Designing a minibinder against integration host factor subunit beta

The target is the beta subunit of integration host factor, a DNA-bending protein from Gammaproteobacteria.

Target sequence: MKKTDLILNLSDSSDLSKIDAKIAVEVILQELTQGIISGQGVEIRGFGGFYKKHRKARQGINPKTSERTQVDEKFVPFFKPGKLLKEIVNKA

Starting design: SPPLVIELTEEEIREALAKQGMTAKELLEAIESVTEEDDDDDDDESIYKFVMKVLKKTRPFFPIIYKKILKRS

A model of the two together, with the target as the first chain:
């Protein structure tokens, strides 16, 4: 998945050059990514939010040995759509 | 510490949809496709790619999100 689609969208929708749009896309992707990684999250009220979700450790079974295998806990990113956005769609 | 918060108003949402020629229905369908296809990878590059996927599927809002994030900084 390439950044070019976002760069062109921003350049076409604003007075930014393609070079300035590329810089802006990089900054925004980094800000959102760091918000998730840090655990702070990024909330765009009306639109949605980017968050880190905790997945608990669990046990699985190794299919080659039939032995129980520990699957470690980890964090995964997720996006939650905003209430205002959903309300606008439902009323249209 | 508190989350990073920016806000889009109803007027901004409606204006973005009209300007980009996307209906609210099309946008909701795009959003639902992302929330249903969440990847389980946990490295930093996968998180970056997840953010990019969401922004691409919600492309009418990227110019407004840009203004809110960068002009606050």
């Amino acid at each position: 998945m390439k950044k070019t689609d976002l760069i062109l969208n921003l350049s076409d929708s604003s007075d930014l050059s393609k070079i300035d749009a590329k810089i802006a896309v990089e900054v925004i992707l980094q800000e959102l990514t760091q918000g998730i990684i840090s655990g702070q999250g990024v909330e765009i009220r009306g639109f949605g939010g980017f968050y880190k979700k905790h997945r608990k450790a669990r046990q699985g079974i190794n299919p080659k040995t039939s032995e129980r295998t520990q699957v470690d806990e980890k964090f995964v990113p997720f996006f939650k759509p905003g209430k205002l956005l959903k309300e606008i769609v439902n009323k249209a | 510490s508190p989350p990073l918060v920016i806000e889009l108003t109803e007027e901004e949402i409606r204006e973005a949809l009209a300007k980009q020629g996307m209906t609210a229905k099309e946008l909701l369908e795009a959003i639902e496709s992302v929330t249903e296809e969440d990847d389980d990878d946990d490295d930093d590059e996968s998180i970056y790619k997840f953010v990019m996927k969401v922004l691409k599927k919600t492309r009418p809002f990227f110019p407004i999100i840009y203004k809110k994030i960068l002009k606050r900084s």

The 73-residue binder lays a short strand alongside target Glu43 to Arg45, joined by backbone hydrogen bonds. Its first two helices cover target Leu84, Leu85, Ile88 and Val89. An acidic loop then leads into a long third helix, which crosses the target's Phe47, Phe50 and Phe79 and the hydrophobic faces of its N-terminal helices. All structures and binding effects described here are inferred by computation, not observed.

1. The first candidate, E32Q, leaves the modelled interface about the same. Binder Glu32, in the second helix, has no steady target contact, and the neutral glutamine only grazes target Pro81. The charge appears to matter little at this peripheral site, and the starting design is kept.

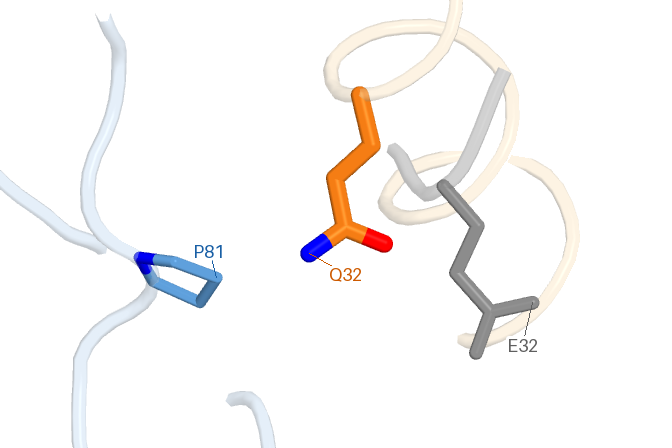
Binder replacement E32Q beside target Pro81, with the old side chain gray, the new one orange and target residues blue. Each close-up shows one of several predicted models, with close polar atoms joined by dashes; the text counts only contacts that most of the models share.

2. K53M makes no appreciable difference to the modelled interface. Lys53, in the binder's third helix, rests against target Met1, whereas methionine finds no steady partner. That contact seems dispensable, and the replacement is set aside.

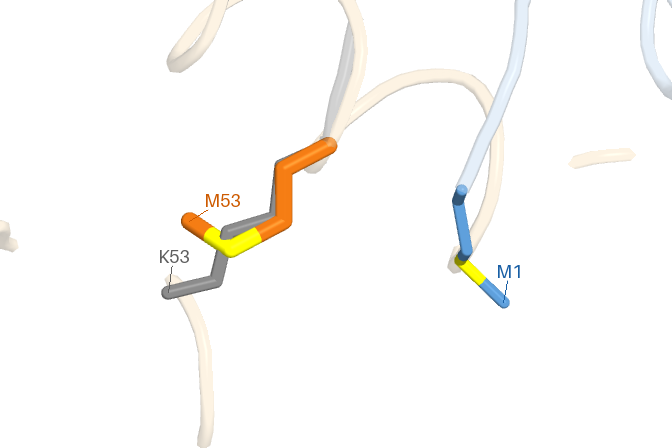
Replacement K53M near target Met1.

3. With V54F/F62I, the modelled interface improves greatly. Both positions lie in the third helix. Val54 touches target Phe50 and Phe79, and the larger phenylalanine also reaches Phe47, plausibly filling out an aromatic cluster. Ile62 keeps target Leu10 and Ile28 but gives up the old ring's contacts with Leu6 and Val25. This candidate cannot apportion the credit, and both replacements are carried forward in the best design so far.

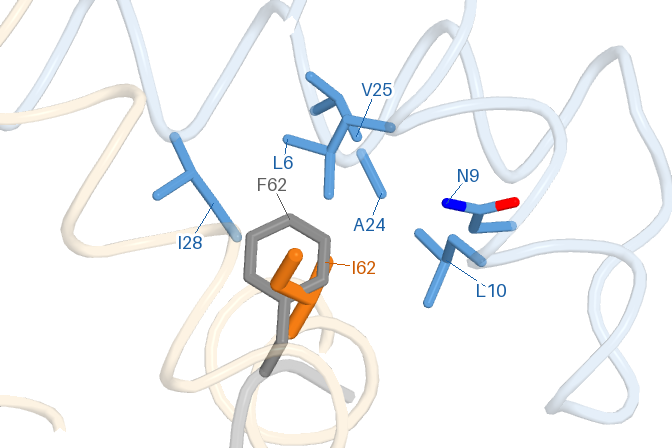
Replacement F62I among target Leu6, Leu10, Val25 and Ile28.

4. Y48I brings no real change to the modelled interface. Binder Tyr48, in the third helix, lies against target Leu29, while the shorter isoleucine only brushes Leu29 and Thr33. The ring appears unnecessary, but with nothing gained overall, tyrosine stays.

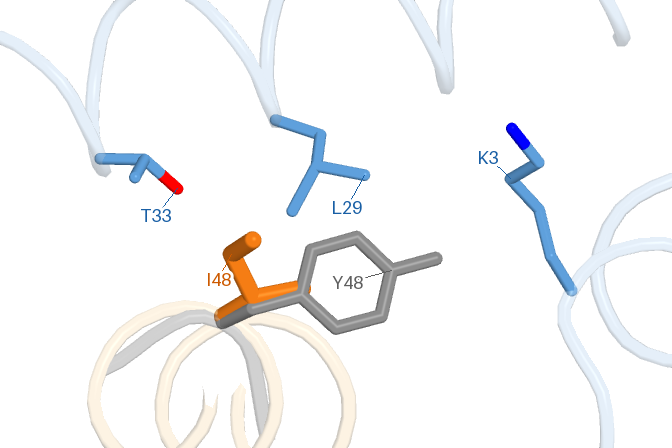
Replacement Y48I beside target Leu29 and Thr33.

5. The modelled interface improves with P3K. In the binder's N-terminal loop, proline touches target Gln40, and lysine reaches Gly41 as well. Binder Ser1 gains a backbone hydrogen bond to target Gln40, and binder Val5 now meets target Glu43. Removing proline's rigid ring may let this segment settle closer. The candidate becomes the best design so far.

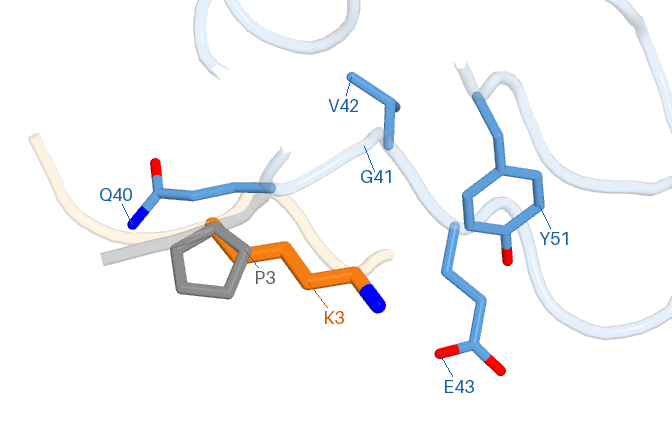
Replacement P3K near target Gln40, Gly41 and Glu43.

6. Under E32Q/K57Y, the modelled interface holds level. Gln32 again only skims target Pro81, and position 57 in the third helix has no steady partner as either lysine or tyrosine. An aromatic ring probably offers little without a surface to cover. Neither replacement is kept.

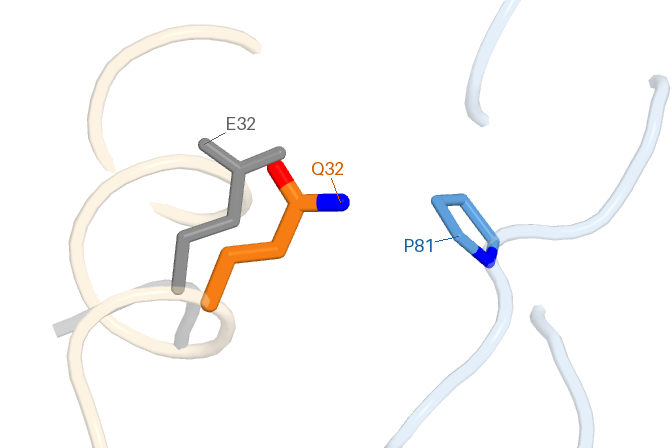
Replacement E32Q next to target Pro81.

7. K3P/F54V causes the modelled interface to deteriorate sharply. Proline loses target Gly41, while valine loses target Phe47 and Phe79 and retains only Phe50. The decline is larger than the earlier gain from P3K alone, which suggests that binder Phe54 contributes substantially. Lys3 and Phe54 remain in place.

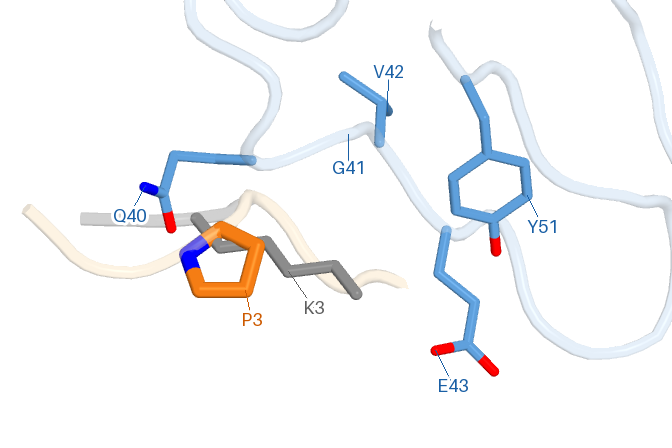
Replacement K3P near target Gln40, Gly41 and Glu43.

8. With E7D/L17F, the modelled interface deteriorates. On the binder's strand, Asp7 keeps glutamate's contact with target Arg45 and adds a salt bridge to it. In the first helix, Leu17 grazes target Ile88, whereas phenylalanine sits against Leu85. These apparent gains do not explain the decline, and neither replacement can be blamed alone. Both are dropped.

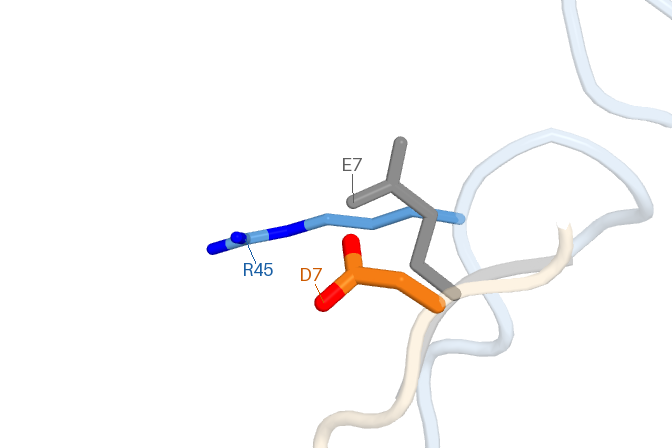
Replacement E7D beside target Arg45.

9. D43E leaves the modelled interface essentially unchanged. Asp43, in the binder's acidic loop, has no steady partner. The longer glutamate touches target Phe75 and hydrogen bonds to its backbone, but such a bond may merely replace one to water. Aspartate is retained.

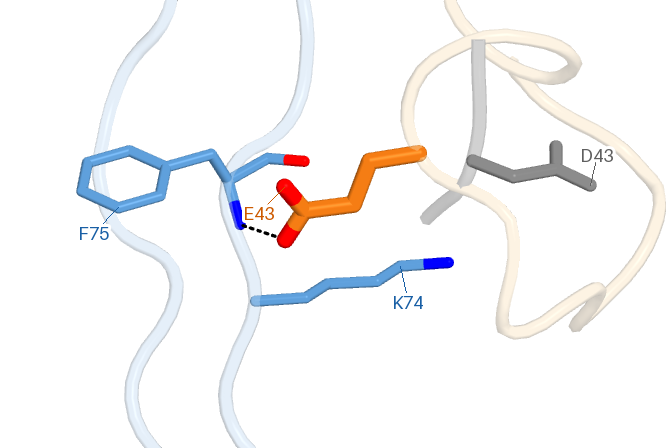
Replacement D43E near target Lys74 and Phe75.

10. After K56S, the modelled interface is much as before. Binder Lys56, in the third helix, lies against target Met1, and the small serine makes only glancing contact with Met1 and Leu6. As at position 53, close contact with the target's first residue seems optional. Lysine stays.

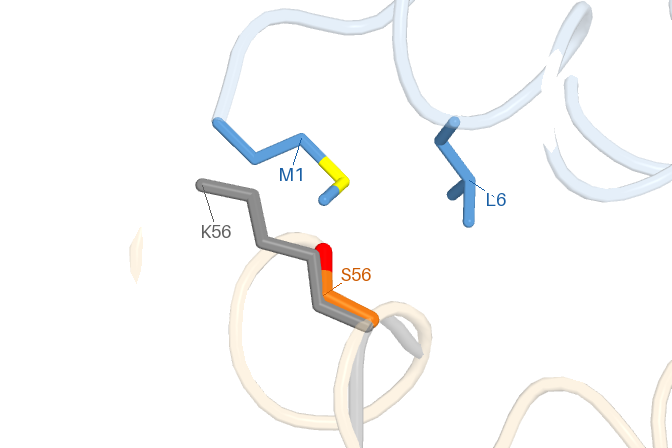
Replacement K56S near target Met1 and Leu6.

11. The modelled interface deteriorates markedly with L8Y/Y66F. Just after the binder's strand, Tyr8 preserves leucine's contacts with target Ile44 and Phe47 and its backbone bond to Arg45. In the third helix, Phe66 keeps target Ile23 and Ala24 but trades Val27 for Ile28. Binder Lys3, Val5 and Ile13 each lose a contact. Crowding by Tyr8 or loss of the hydroxyl at position 66 could be responsible, and the pair is discarded.

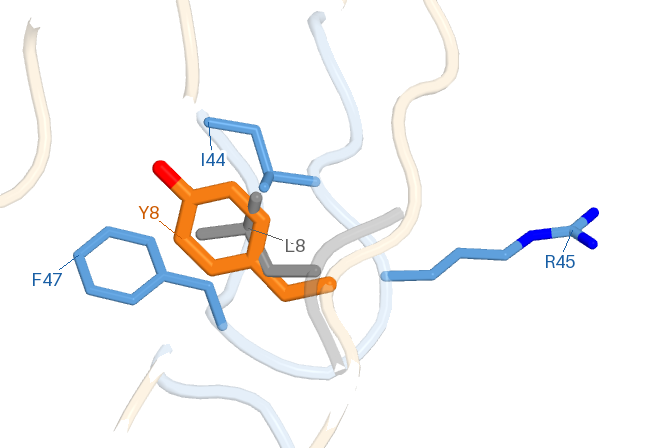
Replacement L8Y among target Ile44, Arg45 and Phe47.

12. V5H/F54M also makes the modelled interface deteriorate. On the strand, histidine loses valine's contacts with target Glu43 and Arg45, and the preceding binder loop lets go of target Gln40 and Gly41. Met54 keeps target Phe50 and Phe79 but misses Phe47. Either a looser N-terminal segment or a less complete aromatic cluster could account for the result. Neither replacement is kept.

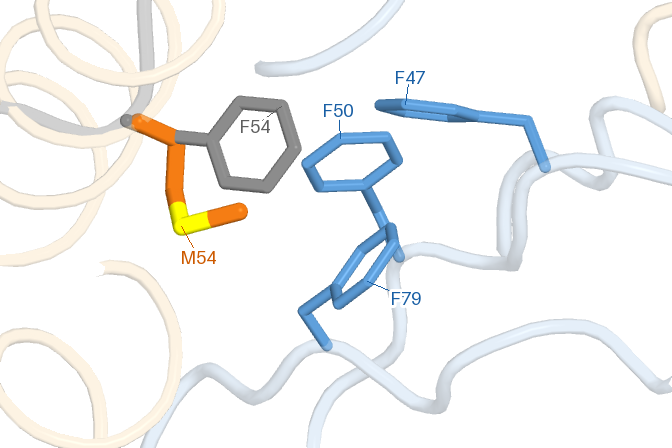
Replacement F54M among target Phe47, Phe50 and Phe79.

13. I6L has little effect on the modelled interface. Like isoleucine, leucine touches target Ile44 and maintains the backbone bonds to Glu43 and Arg45. This strand position evidently accepts either branching pattern, and Ile6 stays.

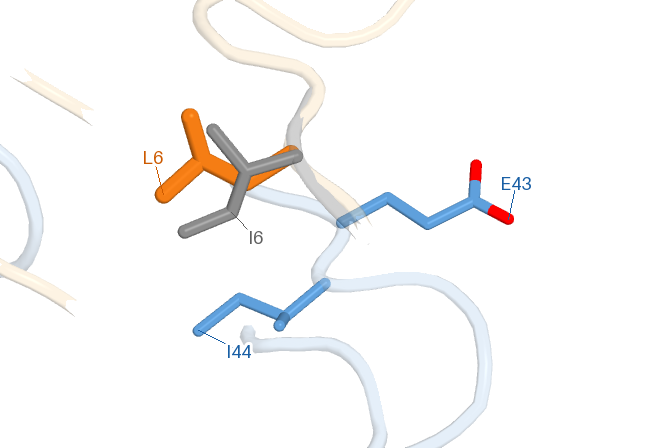
Replacement I6L beside target Glu43 and Ile44.

14. With R14H/L28D, the modelled interface neither improves nor deteriorates. In the first helix, histidine preserves arginine's contact with target Ile88. In the second, Asp28 keeps target Val89 but loses leucine's contacts with Pro81 and Leu85. New contacts from binder Gln20 and Leu27 may compensate. The pair is not adopted.

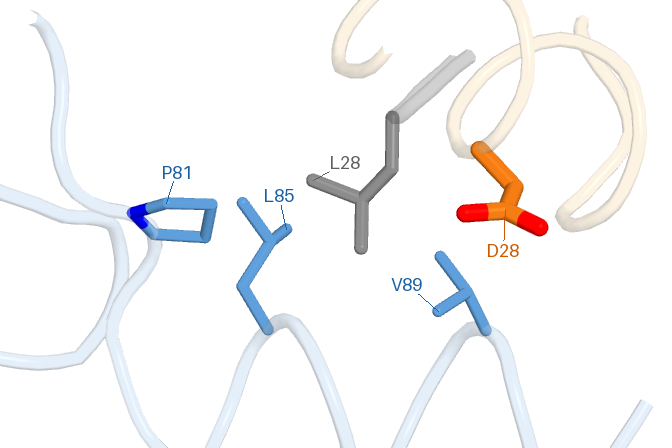
Replacement L28D near target Pro81, Leu85 and Val89.

15. L28F/D44W likewise leaves the modelled interface level. Phe28 retains target Pro81 and Val89 but loses Leu85. At the start of the third helix, tryptophan adds target Thr33 to aspartate's contact with Ile37, while the binder's N-terminal contacts rearrange. The extra bulk brings no net benefit, and both replacements are set aside.

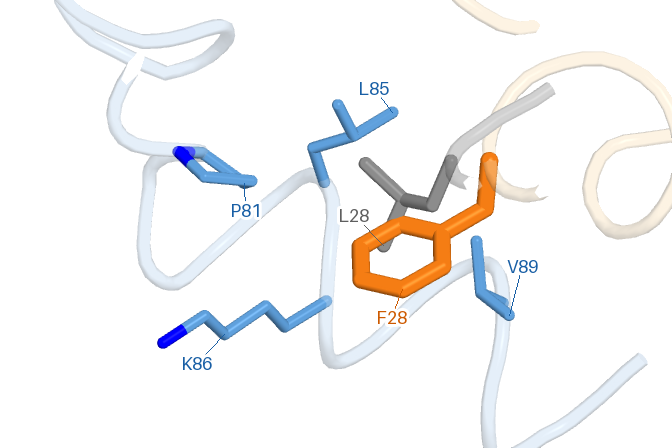
Replacement L28F near target Pro81, Leu85 and Val89.

16. With I13K, the modelled interface deteriorates. Ile13, in the binder's first helix, nestles among target Gly46, Phe47, Leu84 and Ile88. Lysine keeps only Gly46, adding a hydrogen bond to its backbone. One polar bond probably cannot repay the lost packing and the cost of a charge in this hydrophobic site. Isoleucine is retained.

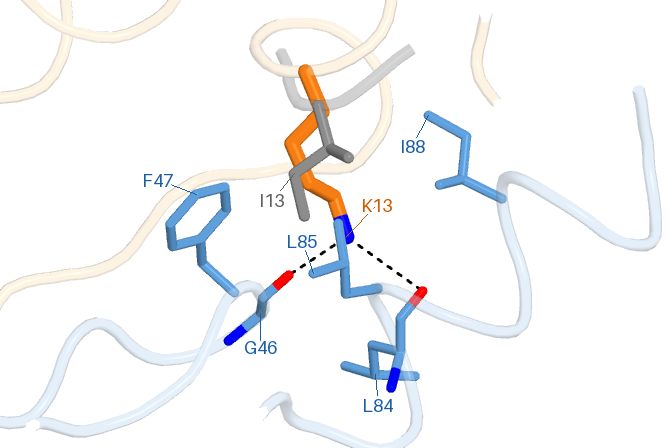
Replacement I13K among target Gly46, Phe47, Leu84 and Ile88.

17. K25R/F54Y leads the modelled interface to deteriorate. In the second helix, arginine firms up lysine's faint contact with target Val89. Tyr54 keeps target Phe50 and Phe79 but, like valine and methionine, misses Phe47. Its hydroxyl may suit the cluster poorly, although a cost from Arg25 cannot be excluded. Both replacements are dropped.

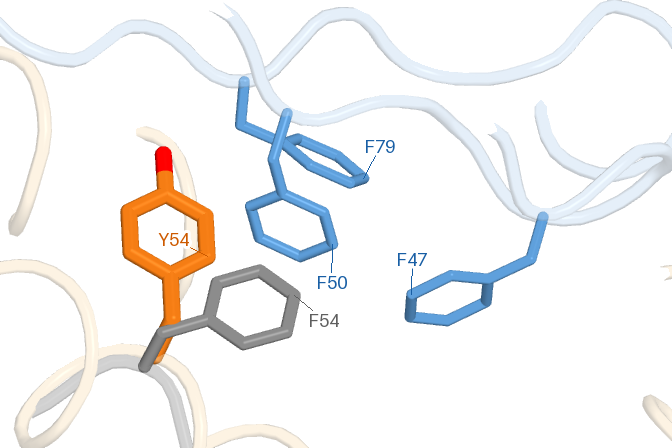
Replacement F54Y among target Phe47, Phe50 and Phe79.

18. D38E leaves the modelled interface about where it was. Asp38, in the binder's acidic loop, forms a salt bridge with target Arg55, while glutamate has no steady contact. The bridge appears to contribute little, and aspartate stays.

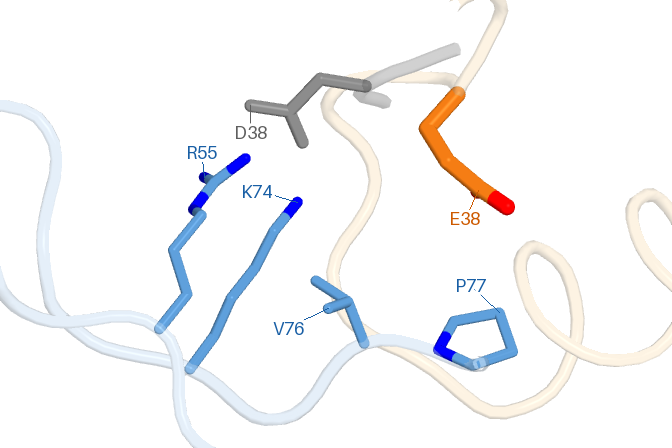
Replacement D38E near target Arg55 and Lys74.

The best design overall is candidate 5, which carries P3K/V54F/F62I. Its interface is confidently predicted, and the model places it far ahead of the starting design.

Final design: SPKLVIELTEEEIREALAKQGMTAKELLEAIESVTEEDDDDDDDESIYKFVMKFLKKTRPFIPIIYKKILKRS

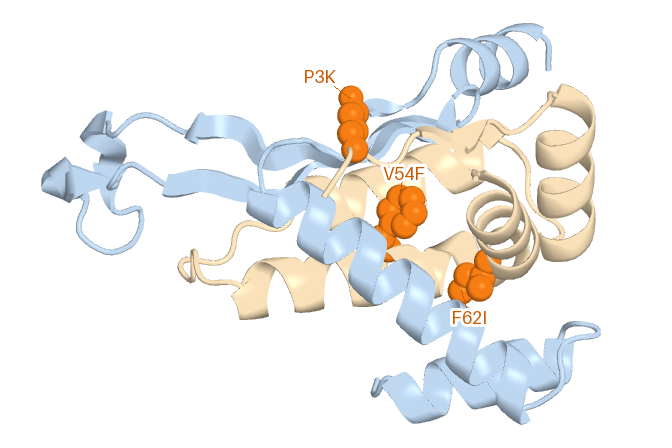
The final complex, with the target pale blue, the binder pale orange and side chains that differ from the start shown as orange spheres.

For this target, the predictions favor close hydrophobic packing together with a paired strand. Binder position 54 does best as phenylalanine, the only residue tried there that spans target Phe47, Phe50 and Phe79. Position 13 favors a nonpolar side chain such as isoleucine against target Leu84 and Ile88, and isoleucine at 62 is compatible with target Leu10 and Ile28. Along target Glu43 to Arg45, the favored arrangement keeps the backbone hydrogen bonds, with isoleucine or leucine at binder position 6 and lysine in preference to proline at 3.

The predictions argue against lysine at binder position 13. Less certainly, because the evidence comes from paired replacements, they discourage valine, methionine or tyrosine at 54 and favor keeping Val5, Leu8 and Tyr66, as well as Glu7 and Leu17. The changes tried in the acidic loop and at binder positions 28, 32, 48, 53, 56 and 57 offer little predicted benefit, and an added hydrogen bond or salt bridge does not by itself signal a better design.